The binder covers a largely helical surface of a nucleotidyltransferase from Pseudomonadota, where a tryptophan and a patch of nonpolar side chains lie among charged and polar ones. The binder itself is a helical miniprotein of 84 residues.

Target sequence: MSQEKIDRIDLQFEHFQKALARLQEALAEPESSFLRDSIIKRFEVSFEMAWKTMFRYLTNKGERMAPKAWDVIPVAFESLLIADAGLWDKMRNFRNDTSHEYNELRAIELAAYIRSHAEPAFKAFQSEMLKRL

Starting binder sequence: SRAEIEQARRDYEEKMRILRGLNDAEFDAWVRRYRRDHHDPGADTTDPYAGLSPAEAERLRRALRPYYAAVLYGQFEKRVEAAL

Predicted structure:
């Protein structure tokens, strides 16, 4: 692995870790409708940074796939970077579902899902990447 | 309810039996259909195999088979959770 490619993986992973930290900060605050929007947005950024980190790491290891979550996440699952395929597929669906922007019940549901499922999945991915870098 | 949980299990078992029985061409068609049904907004294509050599397609399929099996299981788990 060249130093230039290692630096790009580290930089992308650092972006993910910063995004995750911002999500965790929002999750630590008292609940409000504004906080809920912040939680959802920070989830979306964290999700994007996560699969882009997967992409950089996996392509450096010789994998080839389209640079999109649809293809990167399955290869990450097969490579054991992530464990829960159903969760990651559902997160991808949520990232693309904009109904929470004008449906408060949907936004409440999504924020609860992020707290209970998505954030722990990001932490698990973070831990796995730390072992490999 | 218990009846909803039993229905979810039967649906899952049937979906899994179908998925595991697909040959490569049938599996590829199944993936294309799954992705069209869950299409990302603004995506031009949901075909994972576009532009891949046969070897690259086989490599990707090797990752996709266990991945989608796990996805179906996760969907079943969520149906059970919702029915409790």
């Amino acid at each position: 692995m060249s130093q230039e490619k290692i630096d790009r993986i580290d930089l992308q992973f650092e972006h993910f870790q910063k995004a995750l930290a911002r999500l965790q900060e929002a999750l630590a605050e008292p609940e409000s409708s504004f906080l809920r929007d912040s939680i959802i947005k920070r989830f979306e950024v964290s999700f994007e940074m996560a699969w882009k980190t997967m992409f950089r790491y996996l392509t450096n290891k010789g994998e080839r796939m389209a640079p999109k979550a649809w293809d990167v996440i399955p290869v990450a699952f097969e490579s054991l970077l992530i464990a829960d395929a159903g969760l990651w597929d559902k997160m991808r669906n949520f990232r693309n579902d904009t109904s929470h922007e004008y449906n408060e019940l949907r936004a409440i549901e999504l924020a609860a899902y992020i707290r209970s499922h998505a954030e722990p999945a990001f932490k698990a991915f973070q831990s796995e990447m730390l072992k490999r870098l | 309810s218990r009846a909803e949980i039993e229905q979810a299990r039967r649906d899952y078992e049937e979906k899994m039996r179908i998925l595991r029985g697909l040959n490569d061409a049938e599996f590829d068609a199944w993936v294309r259909r799954y992705r069209r049904d869950h299409h990302d907004p603004g995506a031009d294509t949901t075909d994972p195999y576009a532009g891949l050599s046969p070897a690259e397609a086989e490599r990707l399929r090797r990752a996709l088979r266990p991945y989608y099996a796990a996805v179906l299981y996760g969907q079943f788990e969520k149906r059970v959770e919702a029915a409790l």

All structures and all gains or losses in binding described here are computed, and none has been checked by experiment.

The first variant has aspartate in place of Pro41, tyrosine in place of Leu60 and phenylalanine in place of Tyr67. Pro41, in a loop, has no steady target contact. On helix 3, Leu60 grazes target Asp71 and Val75, while Tyr67 rests against target Ile73, Pro74, Phe77 and Ala85. In the prediction, the variant behaves much like the starting design, which is retained. Asp41 brushes target Asn96, Tyr60 lies against target Val75 and hydrogen-bonds to Asp71, and Phe67 covers the same patch as tyrosine. The ring may matter more than its hydroxyl at 67, although the mutations could offset one another.

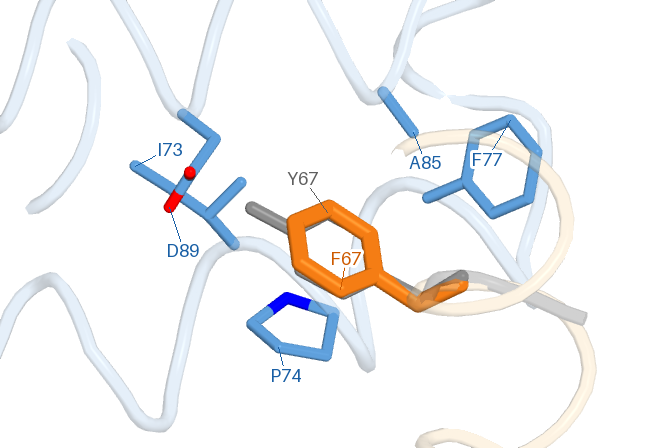
Phenylalanine (orange) in place of Tyr67 (gray), with target Ile73, Pro74, Phe77 and Ala85 (blue). Here and below, any dashes link polar atoms that lie close in one sampled model; the text follows the consensus of the predictions, so the two can differ.

Consider methionine in place of Arg59, a helix 3 residue that forms salt bridges with target Glu63 and Glu78. I'd call this a heavy loser for predicted binding. Met59 makes no lasting contact, and a new hydrogen bond from binder Tyr67 to target Asp89 does not compensate. Methionine is long and flexible too, so the missing positive charge is the likely cause.

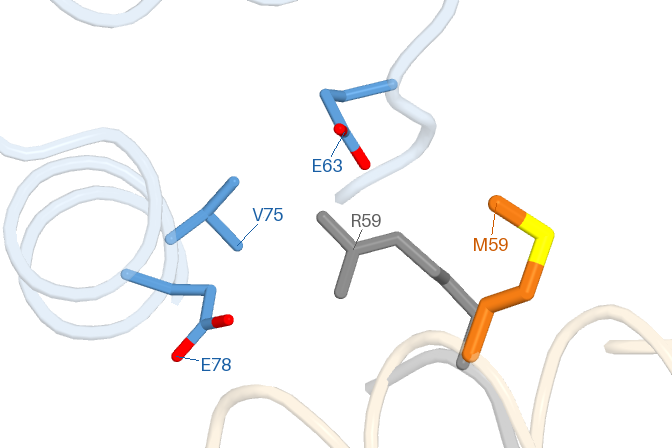
Methionine in place of Arg59, with target Glu63, Val75 and Glu78.

Leucine in place of Asp40 alters a loop residue that touches and hydrogen-bonds to target Asn96. Versus the starting design, this variant is predicted to be the weaker binder. Leu40 still touches Asn96, but its side chain cannot hydrogen-bond, and binder Arg59 loses its bridge to target Glu78. Either loss could contribute.

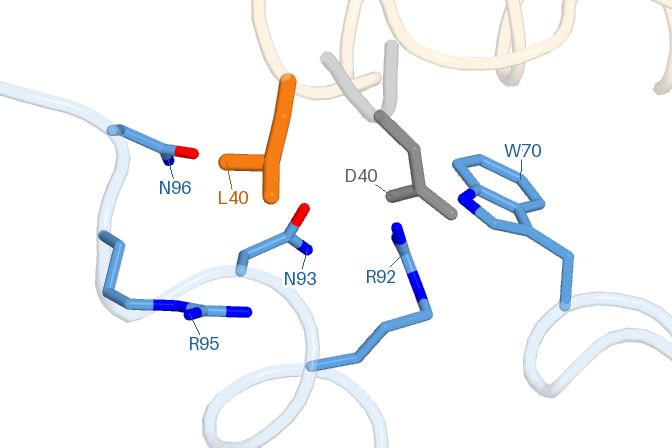
Leucine in place of Asp40, with target Trp70, Arg92 and Asn96.

In the same loop, glutamate in place of Gly42 changes a residue with no steady target contact. The variant behaves as an improved binder in the model and becomes the best design so far. Glu42 has no steady partner either, so the contacts leave the gain unexplained.

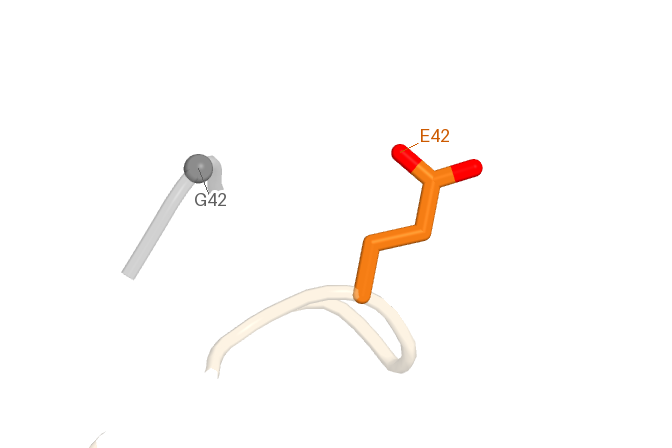
Glutamate in place of Gly42, with the old binder laid onto the new pose and no target residue near enough to draw.

With Glu42 carried forward, the next variant has serine in place of Tyr67, whose ring covers target Ile73, Pro74, Phe77 and Ala85. I'd call it a loser for predicted binding, by a wide margin. The variant cannot be placed reliably on the target, so its contacts are unknown. A small polar side chain presumably leaves the nonpolar patch uncovered.

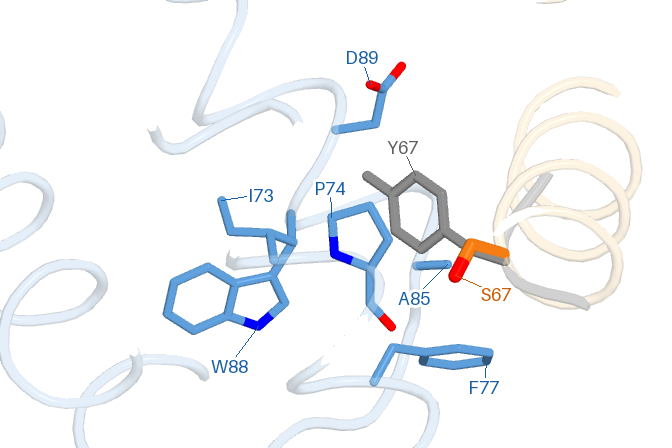
Serine in place of Tyr67, laid onto the earlier design's pose beside target Ile73, Pro74, Phe77 and Ala85.

Another variant combines glutamine in place of Tyr34, lysine in place of Arg59 and lysine in place of Arg62. Tyr34, on helix 2, touches and hydrogen-bonds to target Asp89. Arg59 bridges to target Glu63 and Glu78, and its helix 3 neighbor Arg62 grazes that same Glu78. Versus the best design so far, the variant is expected to bind far more weakly. Gln34 only brushes target Trp70, Lys59 bridges to Glu63 alone, and Lys62 still grazes Glu78, while binder His38 gains contact with Trp70. The lost bonds to Asp89 and Glu78 are plausible causes, but no single mutation can be blamed.

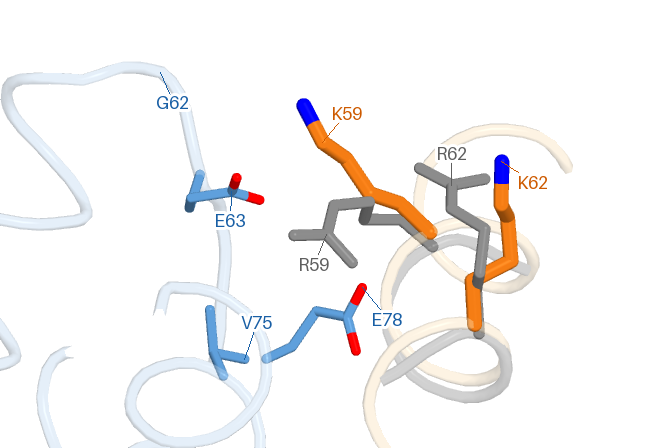
Lysines in place of Arg59 and Arg62, with target Glu63, Val75 and Glu78.

Glutamate in place of Tyr34 changes only the residue bonded to target Asp89. The modelled variant behaves as a compromised binder. Glu34 has no steady contact, probably because it lacks the ring and is repelled by the aspartate. Elsewhere, binder Asp40 gains bonds to target Arg92 and Asn96, and binder Arg62 bridges to target Glu78, without making up the loss.

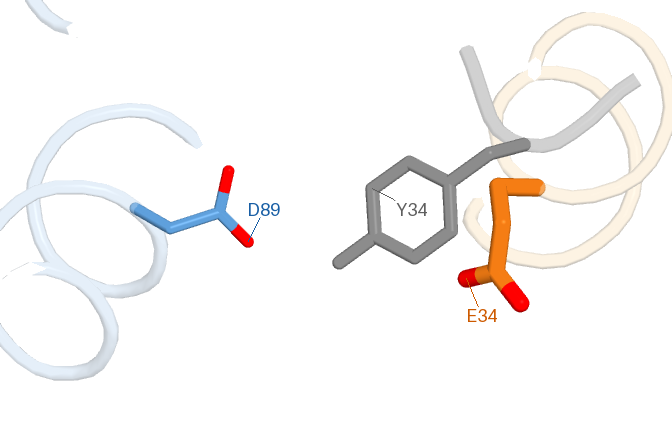
Glutamate in place of Tyr34, with target Asp89.

Now take alanine in place of Arg59, the partner of target Glu63 and Glu78. I'd call it a loser for computed binding. Ala59 engages neither glutamate. Together with the methionine result, this suggests that the acidic site favors a long, positively charged side chain.

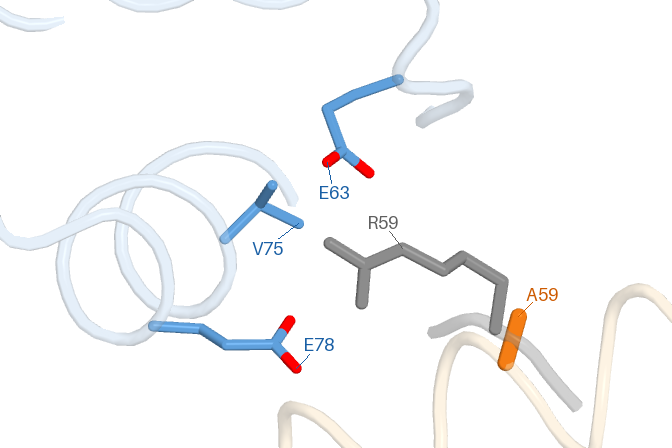
Alanine in place of Arg59, with target Glu63, Val75 and Glu78.

Tryptophan in place of Tyr67 enlarges the ring over target Ile73, Pro74, Phe77 and Ala85. Versus the best design so far, this is predicted to be the weaker binder. Yet Trp67 keeps those contacts and reaches target Trp88 and Asp89, while binder Asp40 gains bonds to target Trp70 and Arg92. The bulkier ring may fit less comfortably, though the contacts do not show why.

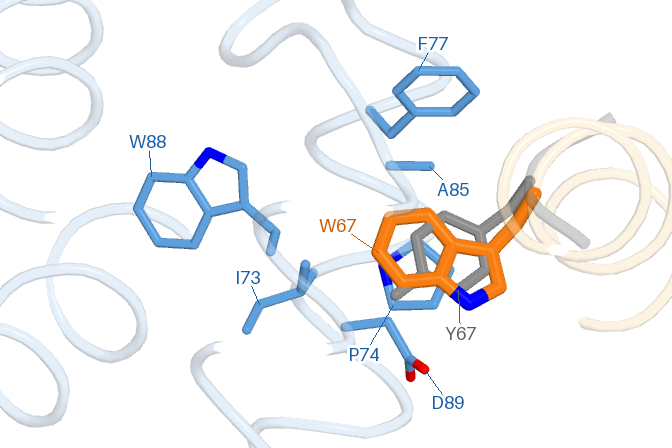
Tryptophan in place of Tyr67, with target Ile73, Pro74, Phe77, Ala85, Trp88 and Asp89.

On helix 2, leucine in place of Arg35 replaces a side chain that lies against target Trp70, hydrogen-bonds to its backbone and bridges to target Asp71. The variant behaves as an improved binder in the prediction and is carried forward. Leu35 keeps only the packing against Trp70, and the binder shifts. Binder Val31 and Glu42 now meet that tryptophan and binder Asp40 bridges to target Arg92, while binder Tyr34 loses its hydrogen bond and Ala63 leaves target Glu78. The gain may come from this repacking as a whole.

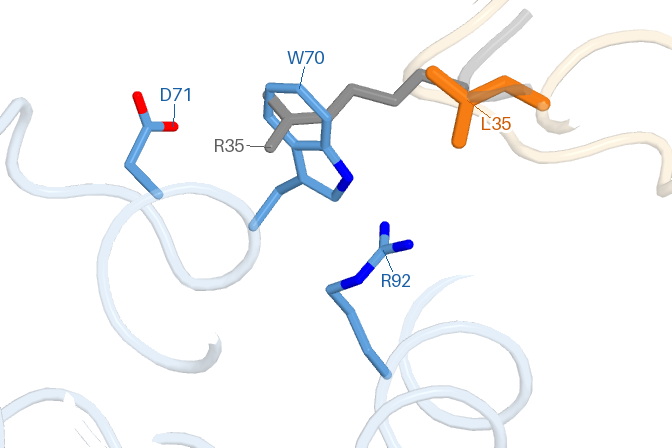
Leucine in place of Arg35, with target Trp70, Asp71 and Arg92.

Aspartate in place of Lys78 reverses a charge on helix 3 that has no steady target partner. I'd call this neutral for predicted binding, and it is not kept. Asp78 forms a salt bridge with target Lys90, while binder Leu52 loses contact with target Ala66. These changes may cancel, or the bridge may be worth little in competition with water.

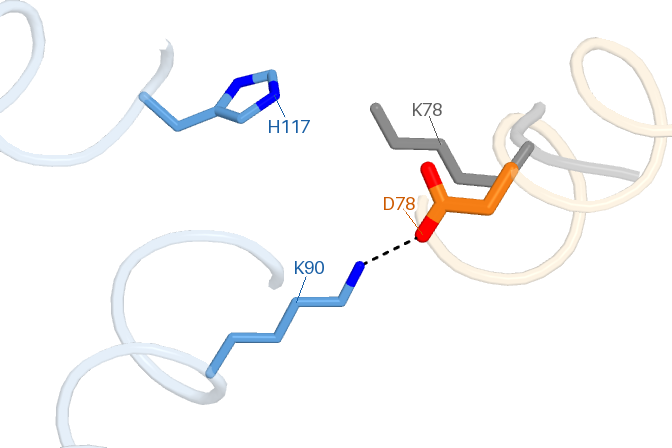
Aspartate in place of Lys78, with target Lys90 and His117.

Alanine in place of Arg62 shortens a side chain that only grazes target Glu78. Versus the best design so far, the variant is predicted to be much the weaker binder. Ala62 has no steady contact. Binder Val31, Asp40 and Pro41 lose contacts with target Trp70, Arg92 and Asn96, respectively, although binder Tyr34 regains target Asp89 and His39 meets Trp70. The small local change hardly explains the result; longer-range attraction to the acidic surface may matter.

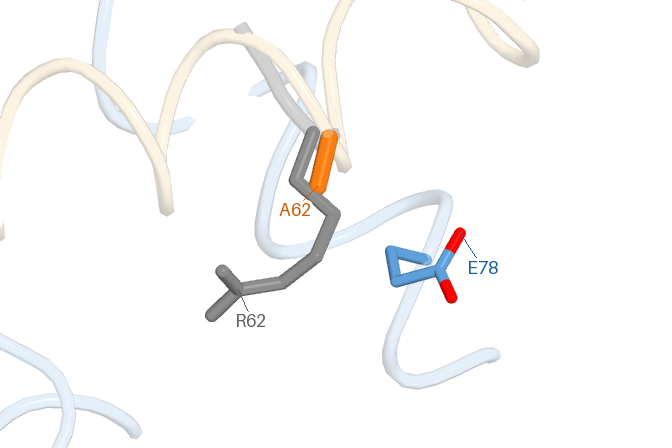
Alanine in place of Arg62, with target Glu78.

Isoleucine in place of Leu64 reshapes a helix 3 residue nestled against target Trp70 and Pro74. In the model, the variant behaves as a compromised binder. Ile64 keeps the same partners, binder Val71 gains target Gly86, and binder Leu52 loses target Ala66. Isoleucine branches closer to the backbone, which may suit the helix or the local fit less well.

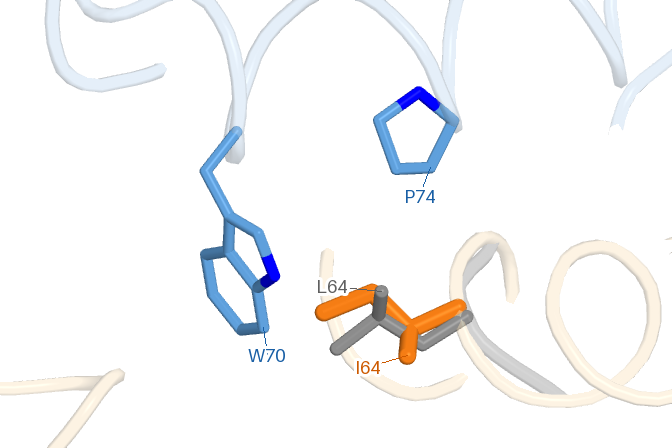
Isoleucine in place of Leu64, with target Trp70 and Pro74.

A turn farther along, glutamine in place of Tyr68 replaces a residue that hydrogen-bonds to target Trp70. I'd call it a major loser for expected binding. Gln68 finds no steady partner and the binder shifts, taking its Glu42 and Leu60 away from target Trp70 and its Leu52 from target Ala66. The tyrosine's rigid reach may help hold this arrangement together.

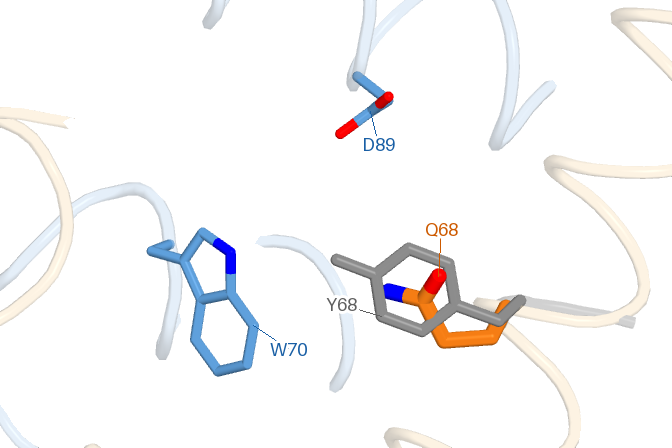
Glutamine in place of Tyr68, with target Trp70 and Asp89.

Isoleucine in place of Leu35 moves the branch of another side chain lying against target Trp70. Versus the best design so far, the variant is computed to bind more weakly. Ile35 still touches Trp70, but binder Val31, Asp40 and Pro41 lose target contacts. Hydrogen bonds form from binder Tyr34 to target Asp89 and from the backbone of binder Asp47 to target Lys68. Shape seems to matter here beyond nonpolar character.

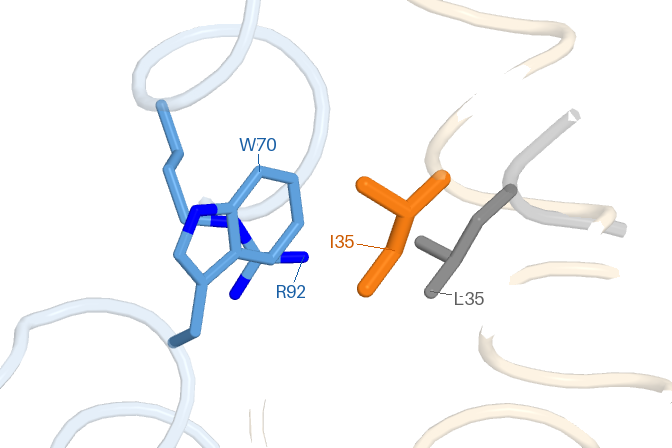
Isoleucine in place of Leu35, with target Trp70 and Arg92.

A further variant has arginine in place of Leu35, leucine in place of Pro66 and aspartate in place of Lys78. Leu35 rests on target Trp70, Pro66 in helix 3 skims target Phe77, and Lys78 has no steady partner. The variant behaves as an improved binder in the prediction and is kept. Arg35 restores its bonds to the target's Trp70 backbone and Asp71, Leu66 lies against target Glu78, and Asp78 bridges to target Lys90. As the binder shifts, its Tyr34 bonds to target Asp89 and its His38 backbone to target Arg92, while its Val31, Asp40 and Pro41 lose contacts. Removing a proline may steady helix 3, an appealing explanation because Asp78 alone is neutral and Arg35 trails leucine in the earlier comparison. No variant isolates Leu66, however, so the credit belongs to the combination.

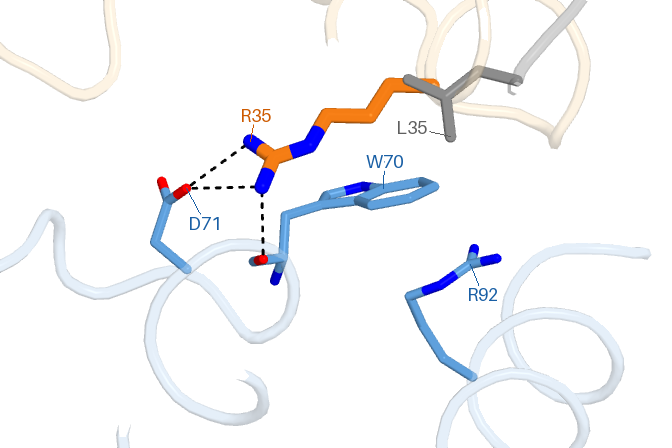
Arginine in place of Leu35, with target Trp70, Asp71 and Arg92.

This variant is the best overall, with a confidently modelled interface and far better predicted binding than the start. It differs from the start by Glu42, Leu66 and Asp78.

Final binder sequence: SRAEIEQARRDYEEKMRILRGLNDAEFDAWVRRYRRDHHDPEADTTDPYAGLSPAEAERLRRALRLYYAAVLYGQFEDRVEAAL

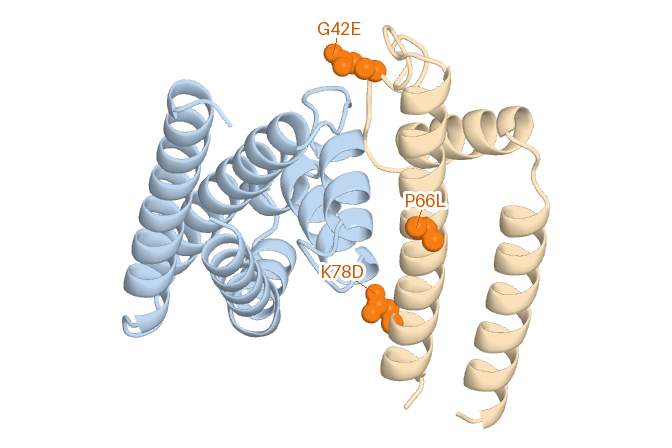
The final complex, with the target pale blue, the binder pale orange and side chains that differ from the start as orange spheres.

For this target, the predictions favor a tyrosine-sized ring at binder position 67, over the target's Ile73, Pro74, Phe77 and Ala85, supported by leucine at 64 and tyrosines at 34 and 68. Against target Trp70, binder position 35 takes leucine or arginine, depending on the rest of the design. Arginines are favored at 59 and 62, near target Glu63 and Glu78, although only Arg62 holds a salt bridge in the final model. Glutamate is favored at 42, where it ultimately pairs with target Lys68, while Leu66 and Asp78 are supported only together with Arg35. The predictions argue against removing the charge at 59 or 62, and against serine or tryptophan at 67, glutamate at 34, leucine at 40, glutamine at 68 and isoleucine at 35 or 64.